Fitting an antibody to a death domain protein from catfish

How does an antibody grip a surface rich in carboxylates and amides, with aromatic rings scattered among them? Polar groups need partners to replace the water they give up, while rings offer surface to pack against. This is the problem posed by a site of helices and loops on death domain-containing protein CRADD, isoform X3, from Ictalurus punctatus.

Target sequence: MEPKHRDLLRAQRLHLCEQLVVDETIVQYLYQEDILTEGQVEEIQSQKSNKNKTLLLLSILPNRGPNAFNVFVQSLEQDFPWIKEKLLLLADEDEQDGGRGTELSNTTGEQNSPSACFEATGVSFGDSV

Starting antibody Fv: VH: QVQLVQSGAEVKKPGASVKVSCKASGYSFLRSFIHWVRQAPGQGLEYMGWILPRNGFTNYAQKFQGRVTMTRDTSISTVYMEVRRLRSDDTAVYYCATVYNSDQVWGQGTLVTVSS VL: DIVMTQSPSSLSASVGDRVTITCRASQNELIYIHWYQHEPGKAPKLLIYANDNLDGGVTSRFSGSGSGTDFTLTISTLQPEDFATYYCLQQSSNLRTFGGGTKVDIK

The predicted pose of the binder on its target:
Amino acid sequence: MEPKHRDLLRAQRLHLCEQLVVDETIVQYLYQEDILTEGQVEEIQSQKSNKNKTLLLLSILPNRGPNAFNVFVQSLEQDFPWIKEKLLLLADEDEQDGGRGTELSNTTGEQNSPSACFEATGVSFGDSV
Amino acid sequence: QVQLVQSGAEVKKPGASVKVSCKASGYSFLRSFIHWVRQAPGQGLEYMGWILPRNGFTNYAQKFQGRVTMTRDTSISTVYMEVRRLRSDDTAVYYCATVYNSDQVWGQGTLVTVSS
Amino acid sequence: DIVMTQSPSSLSASVGDRVTITCRASQNELIYIHWYQHEPGKAPKLLIYANDNLDGGVTSRFSGSGSGTDFTLTISTLQPEDFATYYCLQQSSNLRTFGGGTKVDIK
């Protein structure tokens, strides 16, 4: 995984634990695309809470090769397109600001405050669905 | 353009089986989930389950476990949903659906009528 | 499976009325609620996704709210085209389930 994507997932860890539902659509897609091993799928499925599934997934992904971030984002397309779009927007903001510093300096509370600590870019999430 | 085109209406007797097809076009069929939803006359919408076409993985709602089978033919970008041991209360319109590029795409629906 | 209890099952309203429809989940988990409008013979239409996000091209008369186990769809000023059946759909770590539906009829 590229350092910029590792830093993004690290900065968004709390938000993802609060917002992401790690269901079978995500897990089976990641297995199909060779991001998760069968053992890792079983480990994730064995977690008793969604928070623990999410934490475990986020600990595995950085070590799953150069395509892990892109395939993870693709796994969200079907059932969590609003989370996918948020991650892509934040990844694009990091590139515009010359790196990960903006994400590390921001509070992780953007998802917790609908009035948002980030300025609206004019991209409408509602129009894309 | 992304489309899901379903097979035509069917009339079946109780105890028979029905197999509804859903042909996908205009997107990456192998990397998308196909969901199935039905509605009986005068009833609400009922979620049935999904299939992931590349590897054929499925997940069924508990009510349908053991009676429903979803399969695919990747050479023609088509999924199938089969209901076995049909009862009169399986009379419904059956829909396939997917998400592409954050847009929901629904098939036109297939009416299955179960009557003696 | 999570049971969604949707209420009311039906209501009669006039054009211009404010309409409120509720869904309650049987379990307190991380749940996203999607709201659909459905007319017989047509595919369901997404109105609200992930509790409170308006789908593209949907009129702002529709709004969603709620968290935990209690969720609400509101139509602020009912229009003639809004007479339909409305469904909540829960999305969680469990497989999806629909609420029983709410039929909105003209008074």
């Amino acid at each position: 995984m590229e350092p910029k994507h590792r830093d993004l997932l690290r900065a968004q860890r709390l938000h993802l634990c609060e917002q992401l539902v790690v269901d079978e659509t995500i897990v089976q897609y990641l297995y199909q695309e060779d991001i998760l091993t069968e053992g890792q799928v079983e480990e994730i499925q064995s977690q008793k809470s969604n928070k623990n599934k999410t934490l475990l997934l986020l600990s595995i992904l950085p070590n799953r090769g150069p395509n892990a971030f892109n395939v993870f984002v693709q796994s969200l397309e079907q059932d969590f397109p609003w989370i996918k779009e948020k991650l892509l927007l934040l990844a694009d903001e990091d590139e515009q600001d010359g790196g990960r510093g903006t994400e590390l300096s921001n509070t992780t509370g953007e998802q917790n405050s609908p009035s948002a600590c980030f300025e609206a870019t004019g991209v409408s999430f509602g129009d894309s669905v | 353009q992304v489309q899901l085109v379903q097979s035509g209406a069917e009339v079946k007797k109780p105890g028979a089986s029905v197999k509804v097809s859903c042909k996908a076009s205009g997107y990456s069929f192998l990397r998308s989930f196909i969901h199935w939803v039905r509605q009986a006359p005068g009833q609400g919408l009922e979620y049935m389950g999904w299939i992931l076409p590349r590897n054929g993985f499925t997940n069924y709602a508990q009510k349908f476990q053991g009676r429903v089978t979803m399969t695919r033919d990747t050479s023609i970008s088509t999924v199938y949903m089969e209901v076995r041991r049909l009862r009169s209360d399986d009379t419904a319109v059956y829909y396939c659906a997917t998400v592409y590029n954050s847009d929901q795409v629904w098939g036109q629906g297939t009416l299955v009528t179960v009557s003696s | 499976d999570i049971v969604m209890t949707q209420s009311p099952s039906s209501l009669s309203a006039s054009v211009g009325d404010r309409v409120t429809i509720t869904c309650r989940a049987s379990q307190n988990e991380l749940i996203y609620i999607h709201w659909y409008q459905h007319e017989p013979g047509k595919a369901p239409k997404l109105l609200i996704y992930a509790n409170d996000n308006l789908d593209g091209g949907v009129t702002s008369r529709f709004s969603g709210s709620g968290s935990g186990t209690d969720f609400t769809l509101t139509i602020s000023t009912l229009q003639p085209e809004d007479f339909a059946t409305y469904y909540c759909l829960q999305q969680s770590s469990n497989l999806r389930t629909f609420g029983g539906g709410t039929k909105v009829d003209i008074k």

All structures and outcomes here come from computation, and none from a laboratory measurement. Antibody residues are marked HC (heavy chain) or LC (light chain) and numbered sequentially along each chain; unmarked residues belong to the target. Each variant is compared with the parent sequence, the best design up to that point.

In the starting model, the heavy chain lies against Glu24, Thr25, Gln28, Tyr29, Gln32 and Gln78, and pairs a positive charge with Glu33. The light chain meets Gln19, Val21, Asp79, Phe80 and Trp82.

What happens with isoleucine in place of HC Leu30, in CDR-H1?

Prediction: The variant underperforms in silico. The leucine's backbone hydrogen-bonds to Gln32, whereas isoleucine makes no lasting contact. Isoleucine branches right beside the backbone, which may alter how the loop sits. The parent sequence stays.

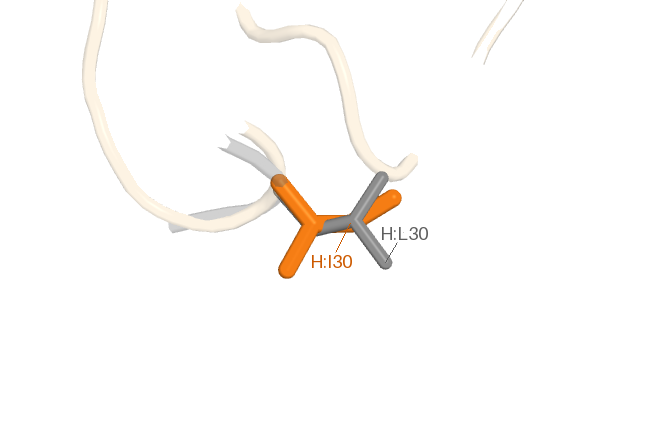
Isoleucine in place of HC Leu30, with the old binder laid onto the new pose and no target residue near enough to draw; close-ups show old side chains gray, new ones orange and target residues blue. Here and below, any dashes link polar atoms that lie close in one sampled model; some don't hold up in repeat predictions, and the text doesn't count them.

How does threonine fare in place of HC Val99, in CDR-H3?

Prediction: It is favored by the calculation and enters the parent sequence. Both residues rest against Gln78. Threonine keeps valine's shape but trades a methyl for a hydroxyl, which plausibly suits this polar neighbor, although no new hydrogen bond appears. Elsewhere, LC Leu30 reaches Glu18 and LC Tyr32 leaves Phe80.

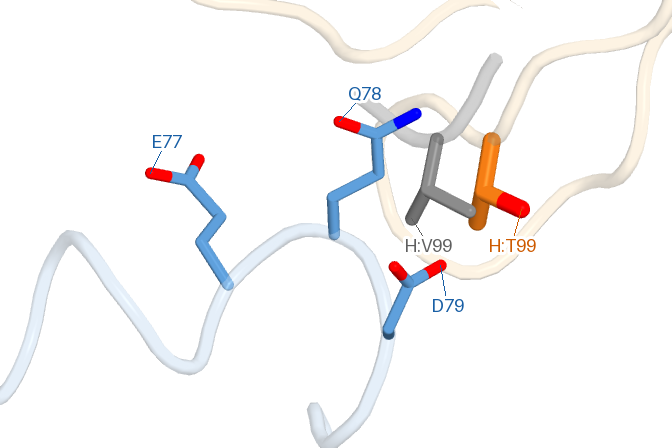
Threonine in place of HC Val99, with Glu77, Gln78 and Asp79.

What about histidine in place of LC Gln91, in CDR-L3?

Prediction: The change is predicted to be harmless, but brings no gain and is not kept. Glutamine hydrogen-bonds to the Asp79 backbone and leans on Phe80. Histidine bonds to Asp23 instead, lying against Asp79 and Phe80. As the pose shifts, LC Arg96 adds a salt bridge to Asp23 and LC His34 loses Trp82. The gains and losses seem to cancel.

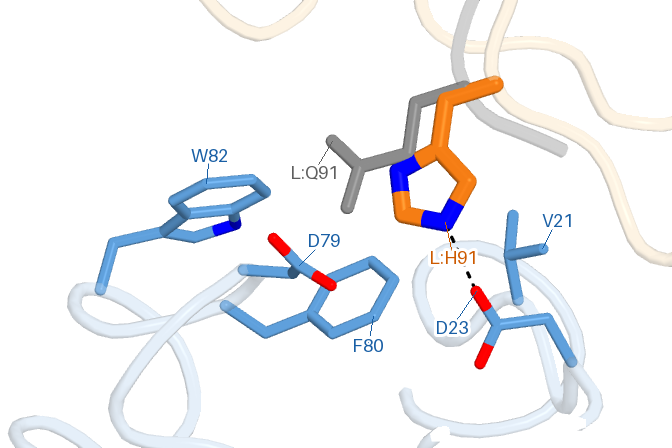
Histidine in place of LC Gln91, with Val21, Asp23, Asp79, Phe80 and Trp82.

What does methionine do in place of LC Ile31, in CDR-L1?

Prediction: It is predicted to boost binding and is carried forward. The pose shifts, but neither residue holds a steady contact with the target, so the contacts leave this gain unexplained.

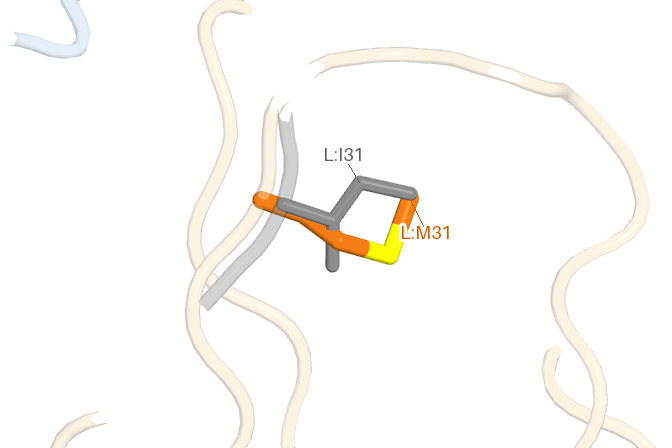
Methionine in place of LC Ile31, with no target residue near enough to draw.

What follows from glycine in place of HC Arg54 and threonine in place of HC Asn55, both in CDR-H2, with isoleucine in place of LC Asn53 in CDR-L2?

Prediction: The combination outperforms in silico and becomes the parent sequence. The arginine's packing on Gln32 and salt bridge to Glu33 disappear, but HC Gly54 and HC Thr55 both form backbone hydrogen bonds with Gln32. The threonine also packs against that residue, which asparagine only grazed. LC Ile53 lays a hydrocarbon side chain on Trp82, where asparagine had no stable contact. In the shifted pose, HC Arg31 engages Glu33 and Gln78, while HC Thr98 loses its bond to Gln78. A closer fit around Gln32 and better cover for Trp82 are both plausible causes, but no single change can take the credit.

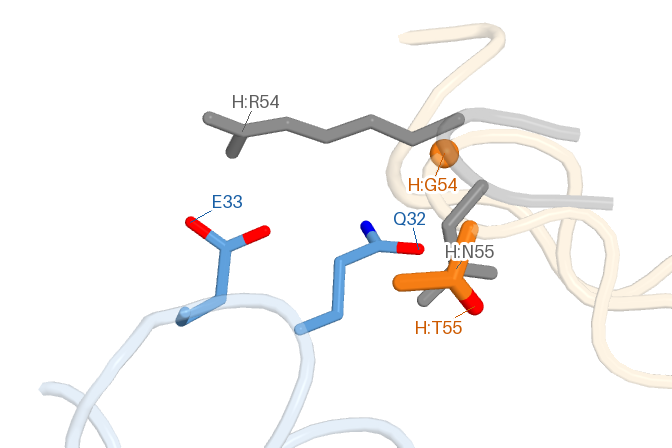
Glycine in place of HC Arg54 and threonine in place of HC Asn55, with Gln32 and Glu33.

How does the design respond to histidine in place of HC Phe33, in CDR-H1?

Prediction: The change is computed to be neutral, and phenylalanine stays. Phenylalanine packs against Thr25, Tyr29 and Gln78, with a backbone hydrogen bond to Gln78. Histidine retains all of this except Tyr29 and adds hydrogen bonds to Gln78 and Asp79. Its polar ring may recover in bonding what it loses in packing.

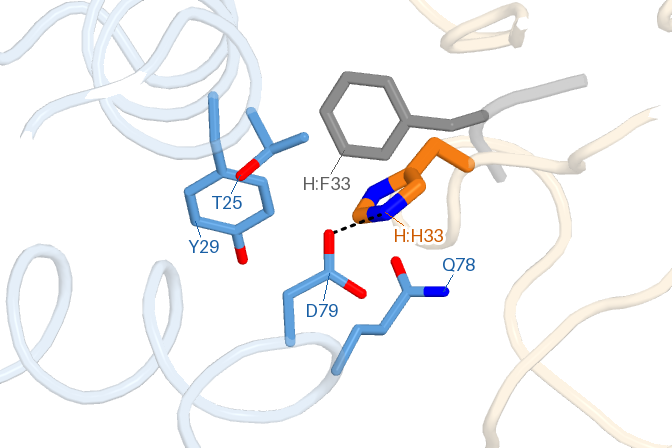
Histidine in place of HC Phe33, with Thr25, Tyr29, Gln78 and Asp79.

What results from glutamine in place of HC Arg31, arginine in place of HC Leu52 and aspartate in place of HC Thr99, one in each heavy-chain CDR?

Prediction: The set is strongly disfavored by the calculation and is dropped. Glutamine keeps the backbone bond to Gln78 but gives up the arginine's Glu33 salt bridge and Tyr29 packing. HC Arg52 touches Tyr29 and bonds to Gln32, replacing leucine's packing on Gln28 and Gln32, while HC Gly54 and HC Thr55 lose their Gln32 bonds. Aspartate trades packing on Gln78 for a negative charge beside Asp79. Lost attraction and added repulsion probably compound, though their shares cannot be separated.

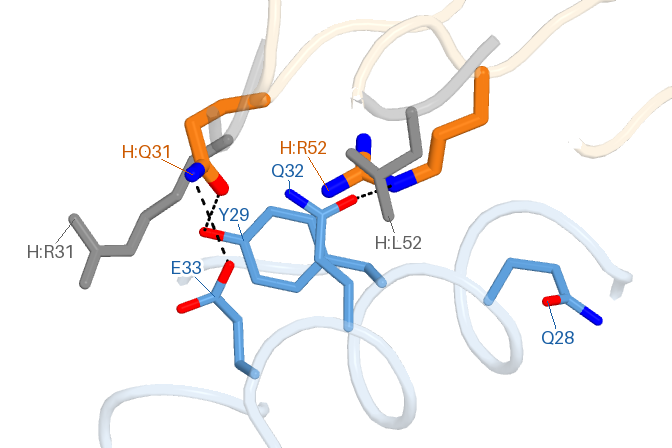
Glutamine in place of HC Arg31 and arginine in place of HC Leu52, with Gln28, Tyr29, Gln32 and Glu33.

What is the effect of threonine in place of HC Leu30?

Prediction: It is computed to be unfavorable, so leucine remains. The backbone bond to Gln32 survives, but the pose shifts and neighboring HC Arg31 abandons Glu33 and bonds to Gln74. Threonine, like isoleucine, branches beside the backbone, suggesting that this shape suits the loop poorly.

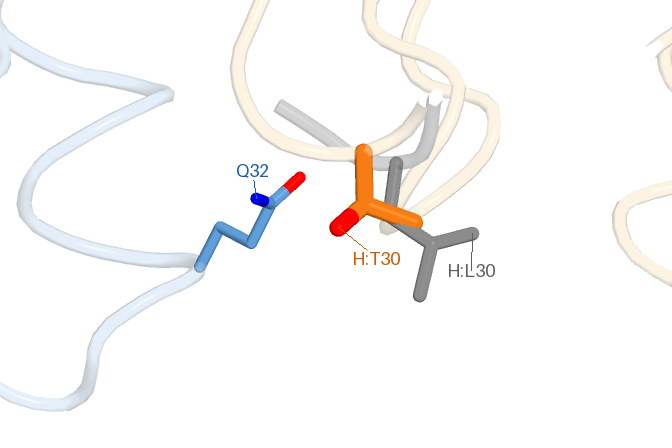
Threonine in place of HC Leu30, with Gln32.

How does proline do in place of HC Phe33?

Prediction: Proline is predicted to diminish binding and is not adopted. It still touches Thr25 and Gln78, but loses Tyr29 and the backbone bond to Gln78. Its small ring and lack of a backbone NH could account for those losses.

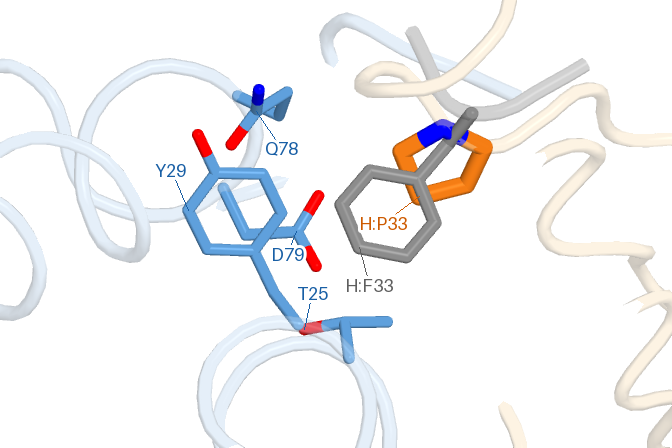
Proline in place of HC Phe33, with Thr25, Tyr29, Gln78 and Asp79.

What happens with tyrosine in place of HC Phe33, isoleucine in place of HC Thr55 and isoleucine in place of LC Leu30, in CDR-L1?

Prediction: This variant underperforms in silico by a wide margin and is set aside. Tyrosine keeps Thr25 and Gln78 but loses Tyr29. HC Ile55 preserves the Gln32 contacts and adds Gln28. LC Ile30 gives up all of leucine's packing on Glu18, Gln19 and Val21. That is the most conspicuous loss, but the pose also moves and the changes are not tested singly, so the cause is uncertain.

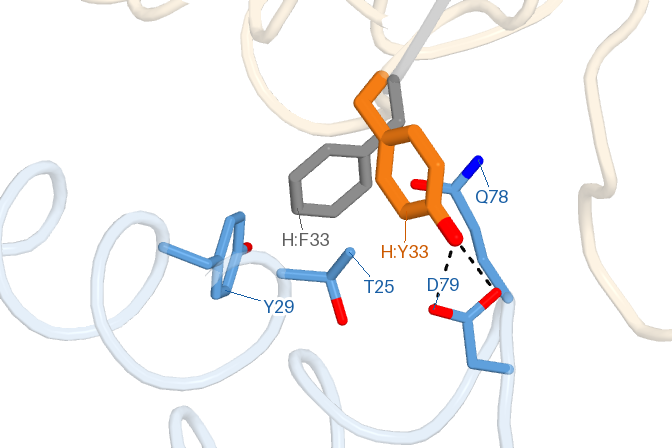
Tyrosine in place of HC Phe33, with Thr25, Tyr29, Gln78 and Asp79.

What about threonine in place of HC Leu30, tyrosine in place of HC Phe57 in CDR-H2, and aspartate in place of HC Asn101 in CDR-H3?

Prediction: Together they are predicted to be harmful, and the parent sequence stands. Threonine keeps the Gln32 backbone bond, and tyrosine rests on Gln28 as phenylalanine does. Aspartate brings a like charge near Glu77, where asparagine made no firm contact. HC Arg31 loses Tyr29 and Glu33. Since HC Thr30 alone also costs the Glu33 salt bridge, it may suffice to explain the result, with repulsion a possible extra burden.

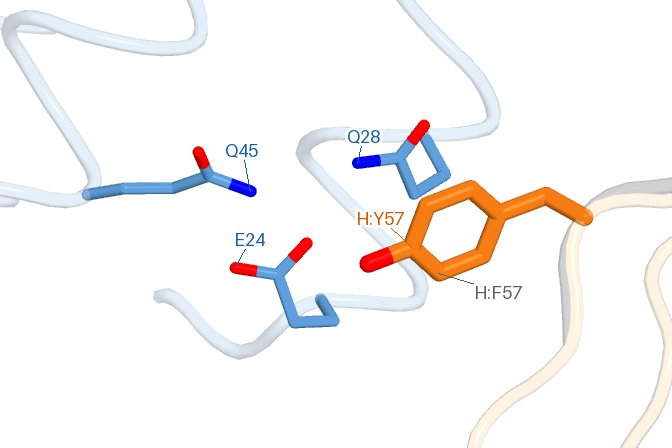
Tyrosine in place of HC Phe57, with Glu24, Gln28 and Gln45.

What does glycine do in place of LC Tyr49, a framework residue?

Prediction: The calculation disfavors it, and tyrosine is retained. Tyrosine packs on Trp82, and glycine has no side chain to do so. The pose shifts, LC His34 also leaves Trp82, and LC Gln91 releases Asp79 and Phe80. New heavy-chain contacts with Glu24 apparently do not compensate.

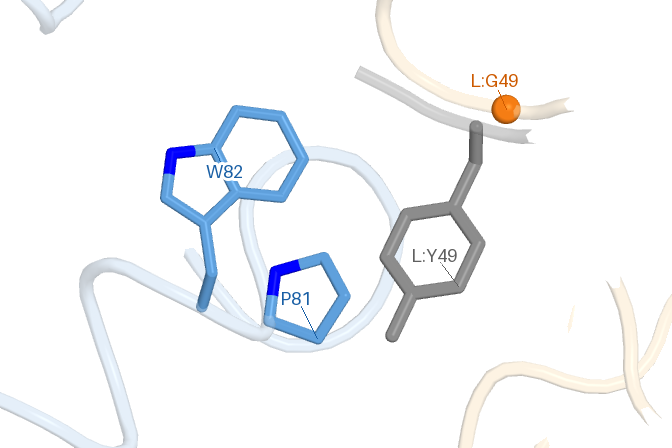
Glycine in place of LC Tyr49, with Pro81 and Trp82.

How does asparagine fare in place of LC Ser92, in CDR-L3?

Prediction: It is computed to be unfavorable and is not kept. Serine brushes Val21 and Asp23, asparagine only Val21. In the shifted pose, LC Asn94 gains contacts with Glu24 and LC Arg96 a salt bridge to Asp23, so the contacts offer no clear reason for the decline.

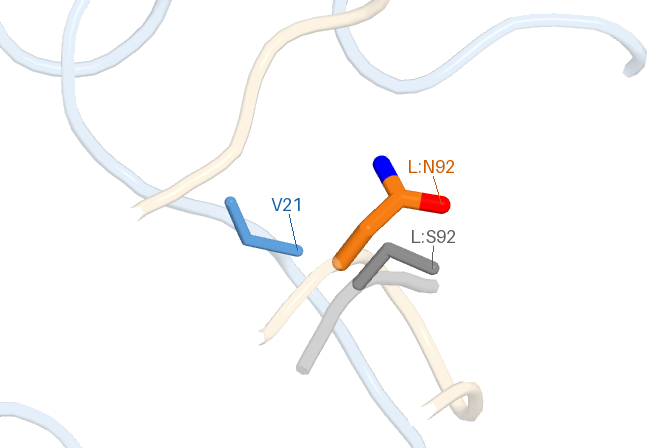
Asparagine in place of LC Ser92, with Val21.

What is the effect of glutamine in place of LC Tyr49?

Prediction: The change is predicted to be harmless, with no advantage, and the parent sequence is unchanged. Glutamine preserves the packing on Trp82 and also reaches Pro81. Taken with glycine, this suggests that the position needs a side chain long enough to meet Trp82, aromatic or otherwise.

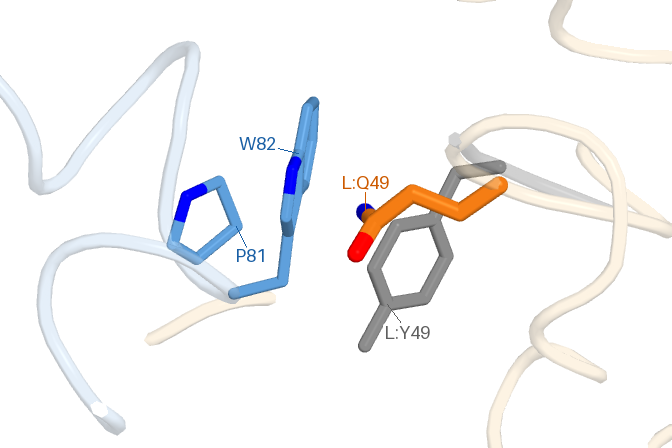
Glutamine in place of LC Tyr49, with Pro81 and Trp82.

What happens with serine in place of HC Phe33?

Prediction: Serine is predicted to diminish binding, so phenylalanine stays. The backbone bond to Gln78 persists, but the packing on Thr25, Tyr29 and Gln78 vanishes. That bond alone appears insufficient without a side chain that fills the space.

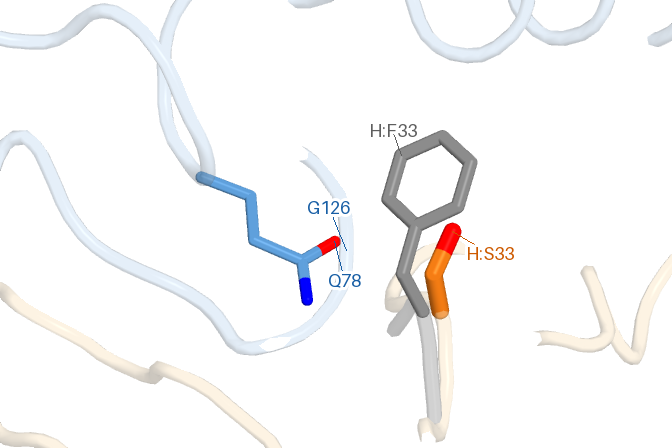
Serine in place of HC Phe33, with Gln78 and Gly126 and the old binder laid onto the new pose.

The best design overall carries HC Gly54, HC Thr55, HC Thr99, LC Met31 and LC Ile53. It far outperforms the starting antibody in silico, and its interface is modelled with confidence.

Final sequence: VH: QVQLVQSGAEVKKPGASVKVSCKASGYSFLRSFIHWVRQAPGQGLEYMGWILPGTGFTNYAQKFQGRVTMTRDTSISTVYMEVRRLRSDDTAVYYCATTYNSDQVWGQGTLVTVSS VL: DIVMTQSPSSLSASVGDRVTITCRASQNELMYIHWYQHEPGKAPKLLIYANDILDGGVTSRFSGSGSGTDFTLTISTLQPEDFATYYCLQQSSNLRTFGGGTKVDIK

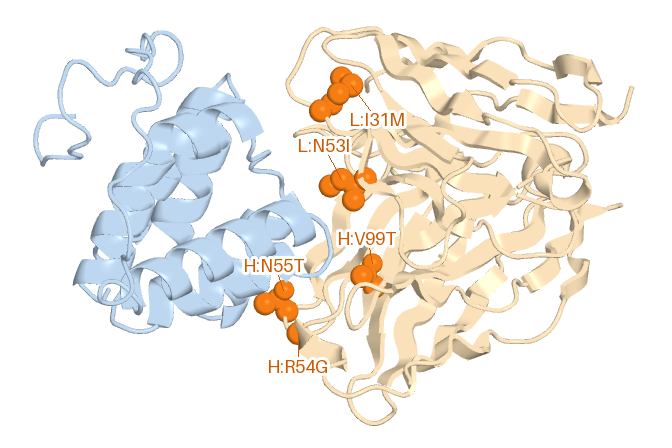
The final complex, with the target pale blue, the binder pale orange and side chains that differ from the start as orange spheres.

What, then, does this target want? On the heavy chain, the predictions favor a flat ring at HC 33, phenylalanine or histidine, against Thr25 and Gln78, and threonine at HC 99 beside Gln78. They favor leucine at HC 30, next to HC Arg31 and its salt bridge with Glu33. Gln32 takes backbone hydrogen bonds from HC Leu30, HC Gly54 and HC Thr55, the latter two supported only as part of a combination, while HC Trp50, HC Leu52 and HC Phe57 cover Gln28.

On the light chain, the favored model surrounds Trp82 with LC Tyr32, LC His34, LC Ala50, LC Ile53 and a long side chain at LC 49. LC Leu30 covers Glu18, Gln19 and Val21, and Asp79 finds a hydrogen-bond partner in LC Gln91 and a positive charge in LC Arg96. Methionine at LC 31 is preferred to isoleucine for reasons that remain unclear.

The predictions disfavor isoleucine or threonine at HC 30, serine or proline at HC 33, glycine at LC 49 and asparagine at LC 92. More tentatively, since the evidence comes from combined changes, they argue against isoleucine at LC 30 and against acidic side chains near Glu77 and Asp79.